Client: The target is a putative sporulation-like protein from Clostridiaceae.

Target sequence: MIDMSFSLNDLKSMEVIDVSIGAKIGYISDYMIDTNTFRVLSIIVSYGKVSWFFKNNCLEIPWEKIMKIGLDVILVDGSNMDLLLE

Starting antibody Fv: VH: EVQLVESGGGLVKPGGSLRLSCAASGFTLSRYVMHWVRQTPEKRLEWVATIKRLYNETYFPDSVKGRFTISRDNAKNSLYLQMNSLRAEDTAVYYCARLPEYLPRLRIYQEDVWGQGTTVTVSS VL: DIVMTQTPLSLSVTPGQPASISCKSSFRLGDNDDDIELNWYLQKPGQSPQLLIYYVSNRASGVPDRFSGSGSGTDFTLKISRVEAEDVGVYYCMQQNTNSLTFGGGTKVEIK

Predicted structure:
């Protein structure tokens, strides 16, 4: 890792890839933060068109599932991820 | 086993209010986009309300917008439809439902679930 | 809003004969990278709707293989290769591609 830190906005420009299935998911649209501990709990990744339509178009991925943050991509381990298997 | 059970239907006069409940079992209701769909006496199926998983975003057709609200209580694993300013054309069997989602690219497989329905009659 | 038009309004079928139900949308379903989210439901007398076919052609769990779905664009079809007594009821198509759920008007299937 060349750089030890990224802004949250920098991360939004990176494509999120689920390495367990080799699939591009999409891009970060939001974060869930624990207001008691002030930690990022999860990333919200959009995988469909941005819209107000009522179908699922986002995944919530726990921060702990992030394997690596590179320059242009974020690698996540989608195996055993409850939000993908519901 | 996965199940939805509606309750709270009844007879109400025009202009009145009624609150429908939907109890979910066998799955965590807050993890899914949930809907209310009604069936008129003419047997037409009409969408009534949607609540999304995140941000409590809600959506309604113009026919009920401003009169109906949808909510859920995660602790009770229950969905609600509050109906105000009821009209005769709101007479129907009301179902709560989870609809199918199928996206193999991301391993998303979601079966539909419908309740048995609860009858609302709006009559003088 | 998308309008879903079903034909015929009703069918009277001799047991063992095929049946075909048409569903047409006022706009093309599934433009760009979106899948076509066209579903078929059967409502048997006294019951809630039950899913038969999801996303055009996929049979729901427990649905016999005599039911099949097809179509694209604006034209979709449900076929029953051999109608049985248990298939009596009202069939509905439904789209979930847009910002509103839209059902067809229904097709009543009866046994002659």
């Amino acid at each position: 890792m060349i750089d030890m830190s990224f802004s949250l906005n920098d991360l939004k420009s990176m494509e999120v890839i689920d390495v367990s299935i080799g699939a591009k998911i999409g891009y970060i649209s939001d974060y869930m933060i624990d207001t008691n501990t002030f930690r990022v709990l999860s990333i919200i990744v959009s995988y469909g068109k941005v819209s107000w339509f009522f179908k699922n178009n986002c995944l919530e991925i726990p921060w702990e599932k992030i394997m690596k943050i590179g320059l242009d991509v974020i690698l996540v381990d989608g195996s055993n991820m409850d939000l993908l298997l519901e | 086993e996965v199940q939805l059970v509606e309750s709270g239907g009844g007879l109400v006069k025009p202009g009145g209010s009624l609150r429908l409940s939907c109890a979910a079992s066998g799955f965590t209701l807050s993890r899914y986009v949930m809907h209310w769909v009604r069936q008129t006496p003419e047997k037409r199926l009409e969408w009534v309300a949607t609540i999304k998983r995140l941000y409590n975003e809600t959506y309604f057709p113009d026919s009920v917008k401003g009169r109906f609200t949808i909510s859920r209580d995660n602790a009770k694993n229950s969905l609600y439809l509050q109906m105000n300013s009821l009209r005769a054309e709101d007479t129907a069997v009301y179902y709560c439902a989870r609809l199918p989602e199928y996206l193999p690219r991301l391993r998303i497989y979601q079966e539909d679930v419908w309740g048995q329905g609860t009858t609302v009659t709006v009559s003088s | 809003d998308i309008v879903m038009t079903q034909t015929p309004l009703s069918l009277s079928v001799t047991p063992g004969q095929p049946a075909s139900i048409s569903c047409k949308s006022s706009f093309r379903l599934g433009d760009n990278d979106d899948d076509i989210e066209l579903n078929w439901y059967l409502q048997k007398p006294g019951q809630s709707p039950q899913l038969l076919i999801y996303y055009v052609s996929n049979r729901a769990s427990g649905v016999p293989d005599r039911f099949s779905g097809s179509g694209s664009g604006t034209d979709f079809t449900l076929k029953i290769s051999r109608v049985e007594a248990e298939d009596v009821g009202v069939y509905y198509c439904m789209q979930q591609n847009t910002n509103s759920l839209t059902f067809g008007g229904g097709t009543k299937v009866e046994i002659k």

Consultant: Every structure and binding outcome here is a prediction, with nothing measured.

Client: Numbering sequentially along each chain, what does HC R105Q in CDR-H3 do?

Consultant: It leaves predicted binding about the same, so the starting design stays. HC Arg105 hydrogen-bonds to the backbone of target Lys24, whereas glutamine only grazes target Ile21 and Ala23. New contacts elsewhere, including HC Val33 against target Phe54, may offset the lost bond.

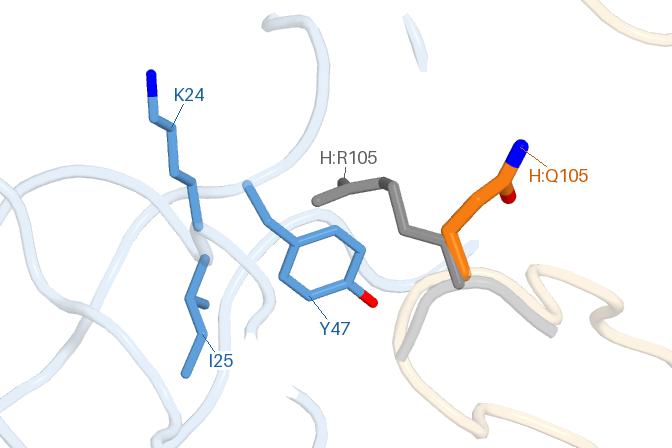
HC R105Q, with the old side chain gray, the new one orange, and target Lys24, Ile25 and Tyr47 blue. Only one of the repeated predictions is pictured each time, with dashes for its possible hydrogen bonds; a bond that most other predictions lack is treated as absent in the text.

Client: And HC L106V, next door?

Consultant: That comes out level in the prediction and is not kept. Leucine rests against target Ile25 and Tyr47, while the shorter valine just brushes target Lys24 and Ile25. A smaller hydrophobic side chain seems tolerable here despite the looser fit.

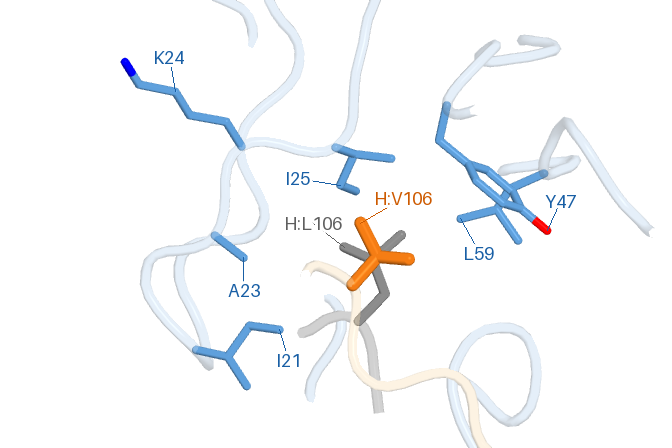
HC L106V among target residues including Lys24, Ile25 and Tyr47.

Client: What about HC Y109A, further along that loop?

Consultant: It is predicted to diminish binding. HC Tyr109 has no consistent target contact, and the alanine variant cannot be placed reliably on the target, so contacts do not explain the loss. The ring might help support the loop's shape.

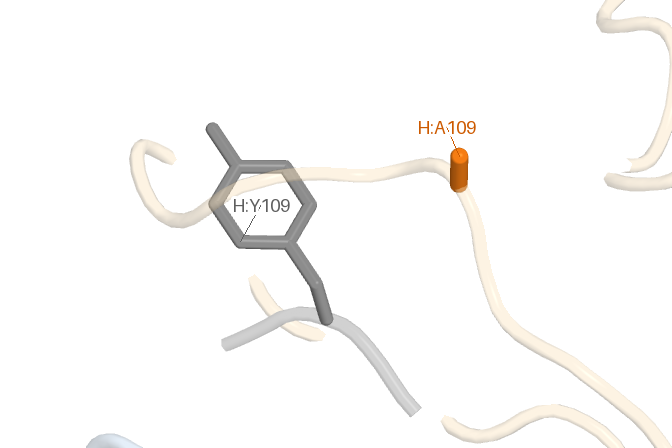
HC Y109A laid onto the earlier design's pose, with no target residue near enough to draw.

Client: How do HC Y55N in CDR-H2 and LC Q96E in CDR-L3 fare together?

Consultant: Predicted binding hardly changes, and neither is carried forward. HC Tyr55 lies against target Asp30 and hydrogen-bonds to it, and asparagine loses both contacts. LC Glu96 turns glutamine's faint contact with target Lys55 into a salt bridge. A loss and a gain may cancel, or both may matter little.

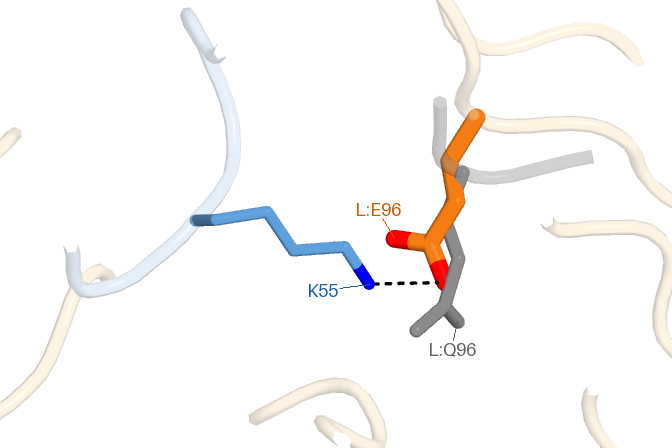
LC Q96E beside target Lys55.

Client: What happens with LC T98I in CDR-L3?

Consultant: It comes out ahead in the prediction and becomes the best design so far. Threonine only skims target Phe53 and Phe54, while isoleucine settles against target Ser51. HC Val33 also gains contact with target Lys55 and Asn56, and HC Lys52 bonds to the backbone of target Trp52. The larger, nonpolar side chain may help seat this target loop against both chains.

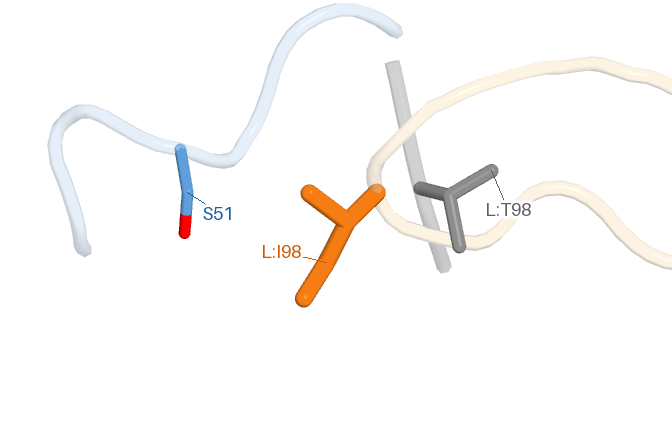
LC T98I beside target Ser51.

Client: On that design, what do HC L106N and HC Y109F do?

Consultant: They are predicted to diminish binding greatly and are dropped. Asparagine gives up leucine's packing against target Ile25 and Tyr47, and phenylalanine loses tyrosine's slight touch on target Glu86. The pose shifts, with HC Leu103 leaving target Tyr47 and HC Arg105 losing its bond to target Lys24. A polar residue on a hydrophobic patch is a plausible cause, but the trial does not separate the mutations.

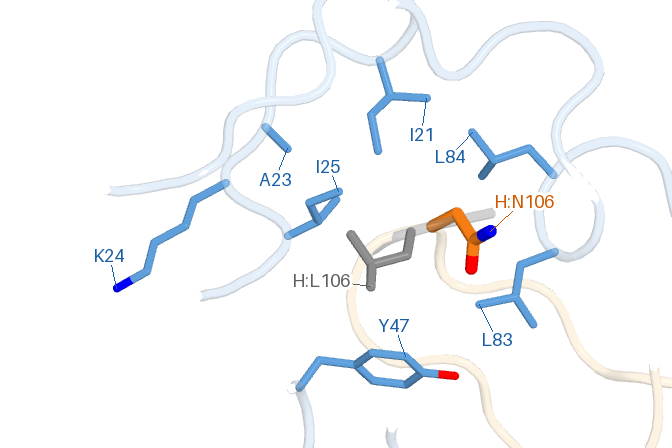
HC L106N with nearby target residues, including Ile21, Ile25 and Tyr47.

Client: And HC R107G with HC Y109V, both in CDR-H3?

Consultant: The pair comes out behind in the prediction. Glycine removes arginine's contact with target Ile21, valine does not hold on to target Glu86, and HC Arg31 stops packing against target Asp82. Given the alanine result, losing the ring of HC Tyr109 is a reasonable suspect, though glycine could also loosen the loop.

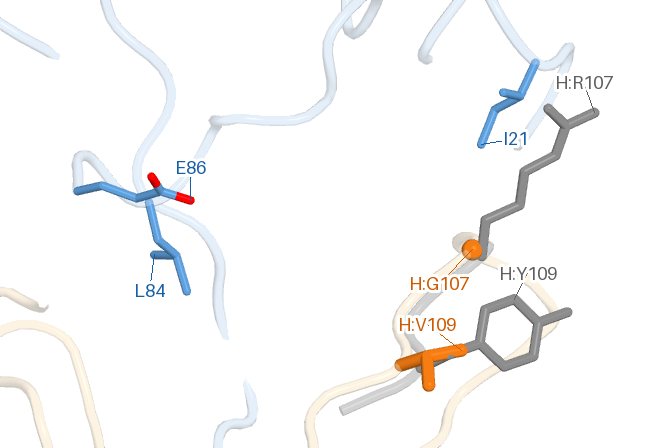
HC R107G and HC Y109V with target Ile21, Leu84 and Glu86.

Client: What does reversing a charge with HC R105E do?

Consultant: It is predicted to diminish binding, so arginine stays. In the best design so far, HC Arg105 hydrogen-bonds to the target backbone at Lys24 and Tyr47. Glutamate cannot donate hydrogen bonds to backbone carbonyls and merely grazes target Ala23, which may explain the loss. The salt bridge from HC Arg31 to target Asp82 also disappears.

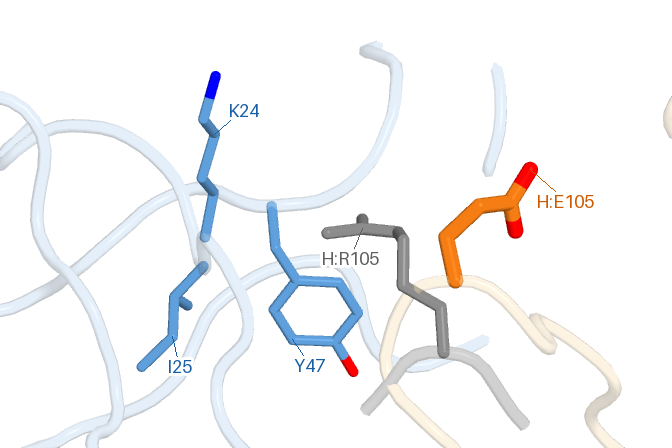
HC R105E near target Lys24, Ile25 and Tyr47.

Client: How about HC E101R in CDR-H3 with LC L101K in CDR-L3?

Consultant: Together they are predicted to boost binding, and both are carried forward. HC Glu101 lies against target Lys55 and bonds to the backbone of target Asn56. Arginine instead meets the target's C-terminal end, resting on Leu85 and bonding to the backbone of Glu86. LC Lys101 gives up leucine's contact with target Phe54 and finds no steady partner.

The pose shifts too. HC Val33 moves from target Lys55 and Asn56 to Glu86, and HC Arg53 gains a salt bridge with target Glu60. Added positive charge may suit the target's acidic end, although neither mutation can be credited alone.

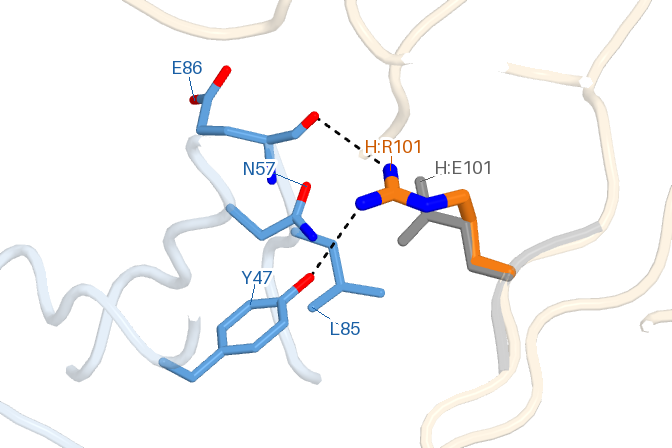
HC E101R, with the old binder laid onto the new pose, near target Tyr47, Asn57, Leu85 and Glu86.

Client: In that pose, what does HC R105D do?

Consultant: It falls behind in the prediction. Aspartate makes a hydrogen bond to target Tyr47, but arginine's bonds to the target backbone at Lys24 and Tyr47 are gone. With glutamate also behind and neutral glutamine level earlier, this site appears to disfavor negative charge.

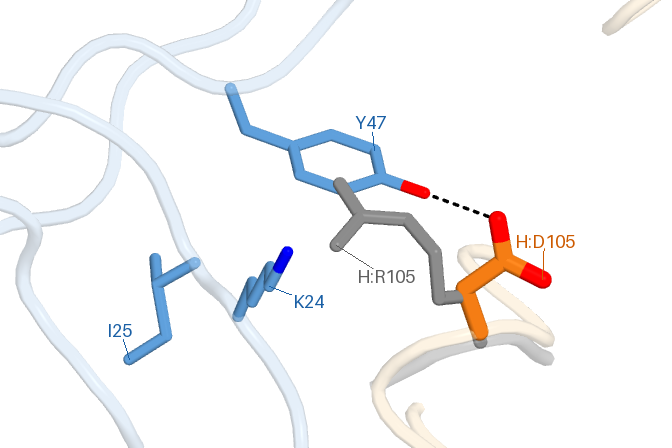
HC R105D alongside target Lys24, Ile25 and Tyr47.

Client: What about HC L103V in CDR-H3 with LC I98T, which restores the starting threonine?

Consultant: This variant comes out ahead in the prediction and is now the best design so far. Valine keeps leucine's contact with target Tyr47. LC Ile98, by now against target Phe54 and Asn56, gives way to a threonine against target Phe53 and Phe54. LC Ile2 and LC Phe27 also close in on target Phe53.

Better enclosure of those rings may outweigh a new like-charge approach between HC Arg101 and target Lys55. Isoleucine's earlier advantage may depend on the earlier pose, but the paired mutations leave that open.

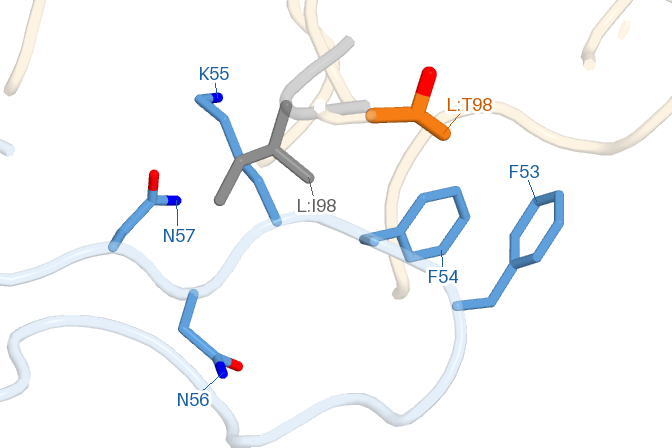
LC I98T beside the target stretch from Phe53 to Asn57.

Client: What does HC R107G do by itself?

Consultant: Predicted binding is essentially unchanged, and the mutation is not kept. The contact with target Ile21 vanishes again, so it seems dispensable. That points toward HC Y109V as the trouble in the earlier pair, although the surrounding design now differs.

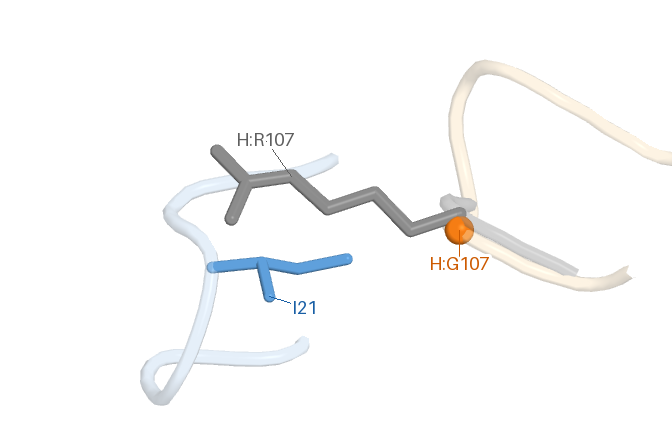
HC R107G next to target Ile21.

Client: And HC Y55H?

Consultant: It ties in the prediction, so tyrosine stays. Histidine loses the hydrogen bond to target Asp30 but still lies against target Met32, while LC Glu37 gains a bond to target Asn57. As in the asparagine trial, the bond to target Asp30 looks optional.

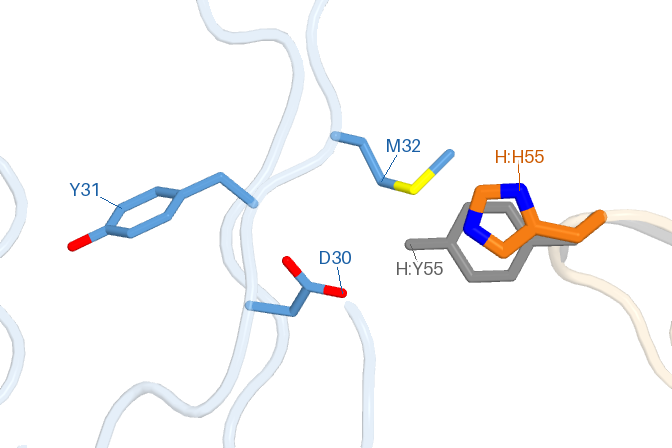
HC Y55H with target Asp30, Tyr31 and Met32.

Client: How does HC K52I in CDR-H2 fare with HC R107K?

Consultant: The combination is predicted to diminish binding. Little changes locally: isoleucine, like lysine, only brushes target Glu86, and HC Lys107 keeps arginine's contact with target Ile21. However, HC Arg53 loses its salt bridge and backbone hydrogen bond to target Glu86, and HC Leu54 no longer packs there. The cost may be indirect, through a disturbed CDR-H2. LC Lys101 gains a salt bridge to target Glu86 but also approaches the positive target Lys55.

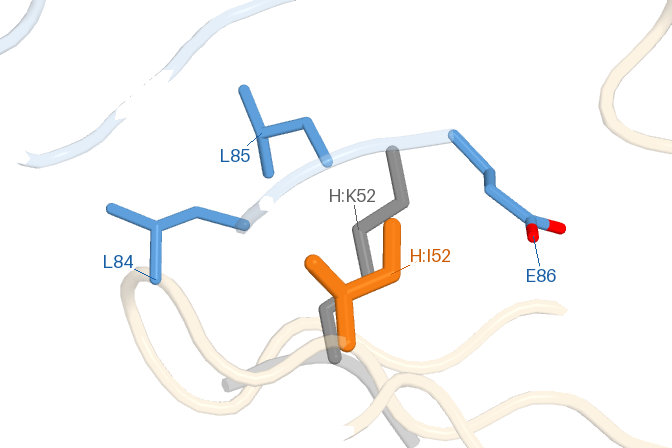
HC K52I near target Leu84, Leu85 and Glu86.

Client: What about HC R101S with LC N99W in CDR-L3?

Consultant: They come out behind in the prediction. HC Arg101 bonds to target Tyr47 and the backbone of target Glu86 while lying along Leu85, and serine keeps only a trace of that last contact. Tryptophan retains asparagine's contact with target Lys55 and adds Glu86, but HC Arg53 loses its salt bridge there. Either serine's short reach or tryptophan's bulk could be responsible.

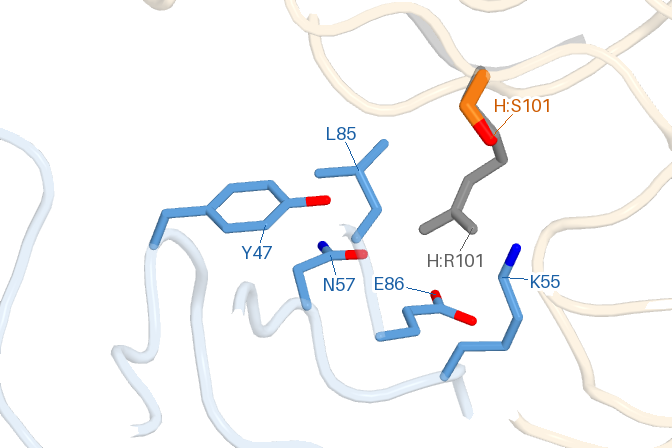
HC R101S among target residues including Tyr47, Lys55, Leu85 and Glu86.

Client: What happens with HC R31K in CDR-H1?

Consultant: It comes out about even in the prediction and is not adopted. Lysine preserves both the salt bridge with target Asp82 and the packing against target Leu84, while the CDR-H2 bonds around target Glu86 rearrange. Either long, positive side chain appears to serve.

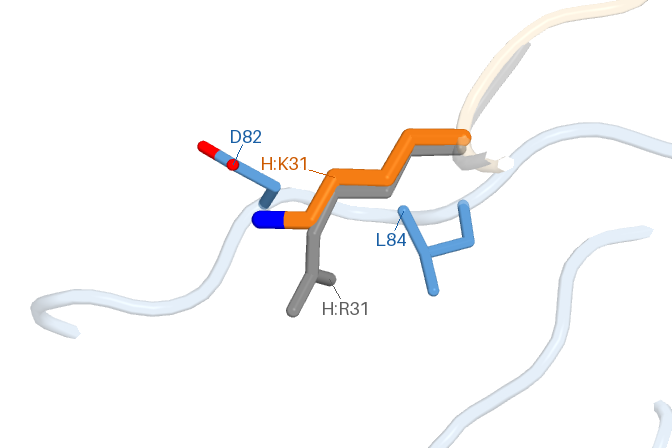
HC R31K with target Asp82 and Leu84.

Client: And HC V103Y with HC Q110M, both in CDR-H3?

Consultant: These are predicted to diminish binding. Methionine rests on target Leu85 as glutamine does. Tyrosine keeps valine's contact with target Tyr47, reaches Leu85 and bonds to the backbone of target Ile25. Yet HC Arg105 loses its bonds to the target backbone at Ile25 and Tyr47, and HC Leu106 comes off target Tyr47. The large ring may displace its neighbors, though methionine could contribute.

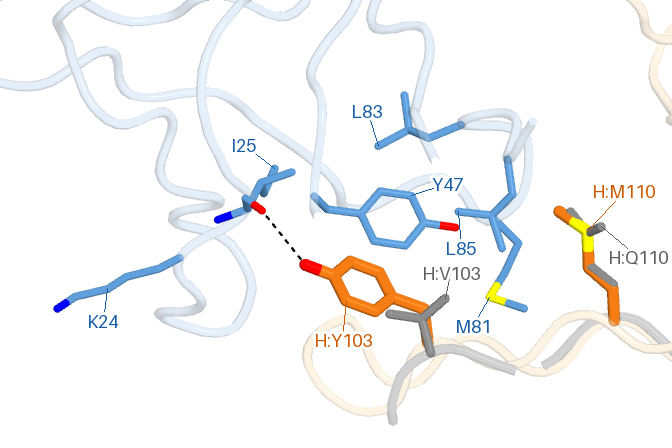
HC V103Y and HC Q110M with target residues including Ile25, Tyr47 and Leu85.

Client: What do HC K52H and LC Q96E do together?

Consultant: They put the design behind in the prediction. Histidine turns lysine's faint contact with target Glu86 into a hydrogen bond. But the backbone hydrogen bond from LC Gln96 to target Lys55 is lost, and glutamate forms no salt bridge this time. LC Asn97 also loses its backbone pairing with target Lys55, and LC Ile2 and LC Thr98 leave target Phe53. A loosened LC contact surface may explain the result, with neither mutation isolated.

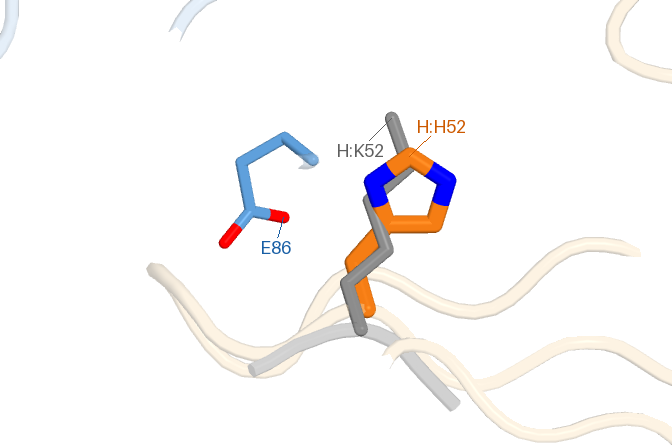
HC K52H beside target Glu86.

Client: Which design is best overall?

Consultant: The one carrying HC E101R, HC L103V and LC L101K, with LC Thr98 as at the start. It comes out far ahead of the starting design in the prediction, and its interface is modelled with confidence.

Its sequence: VH: EVQLVESGGGLVKPGGSLRLSCAASGFTLSRYVMHWVRQTPEKRLEWVATIKRLYNETYFPDSVKGRFTISRDNAKNSLYLQMNSLRAEDTAVYYCARLPRYVPRLRIYQEDVWGQGTTVTVSS VL: DIVMTQTPLSLSVTPGQPASISCKSSFRLGDNDDDIELNWYLQKPGQSPQLLIYYVSNRASGVPDRFSGSGSGTDFTLKISRVEAEDVGVYYCMQQNTNSKTFGGGTKVEIK

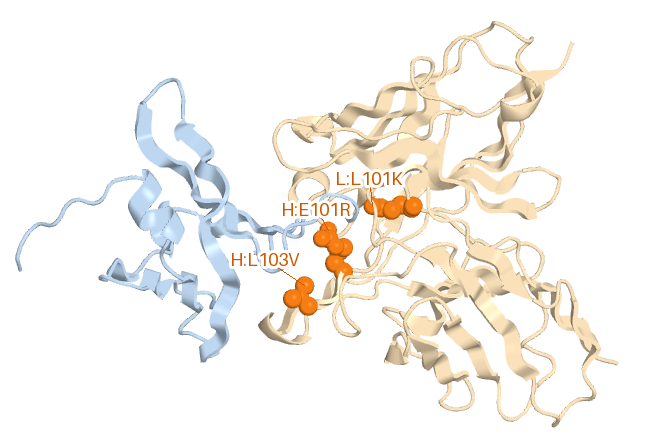
The whole final complex, with the target pale blue, the binder pale orange and side chains that differ from the start as orange spheres.

Client: What does this target want from a binder?

Consultant: The predictions favor long, positive side chains around its acidic and hydrophobic C-terminal end. Arginine or lysine at HC 31 pairs with target Asp82, HC Arg53 bridges target Glu60 and Glu86, and HC Arg101 reaches target Leu85 and Glu86, though its benefit is seen only alongside LC Lys101. HC Leu54 adds nonpolar packing against target Met32 and Ile44.

Around target Ile25 and Tyr47, they favor modest hydrophobic residues at HC 103 and 106, with HC Arg105 bonding to the target backbone. On the LC side, Ile2, Phe27 and Thr98 gather around target Phe53 and Phe54, while target Lys55 takes a salt bridge from LC Glu37 and hydrogen bonds from the CDR-L3 backbone.

HC 55 and 107 appear more forgiving. The predictions disfavor acidic residues at HC 105 and favor keeping HC Tyr109, despite its scant contact. Less certainly, because the evidence comes from paired mutations, they argue against a polar residue at HC 106, a bulky ring at HC 103, a short side chain at HC 101 and replacing HC Lys52.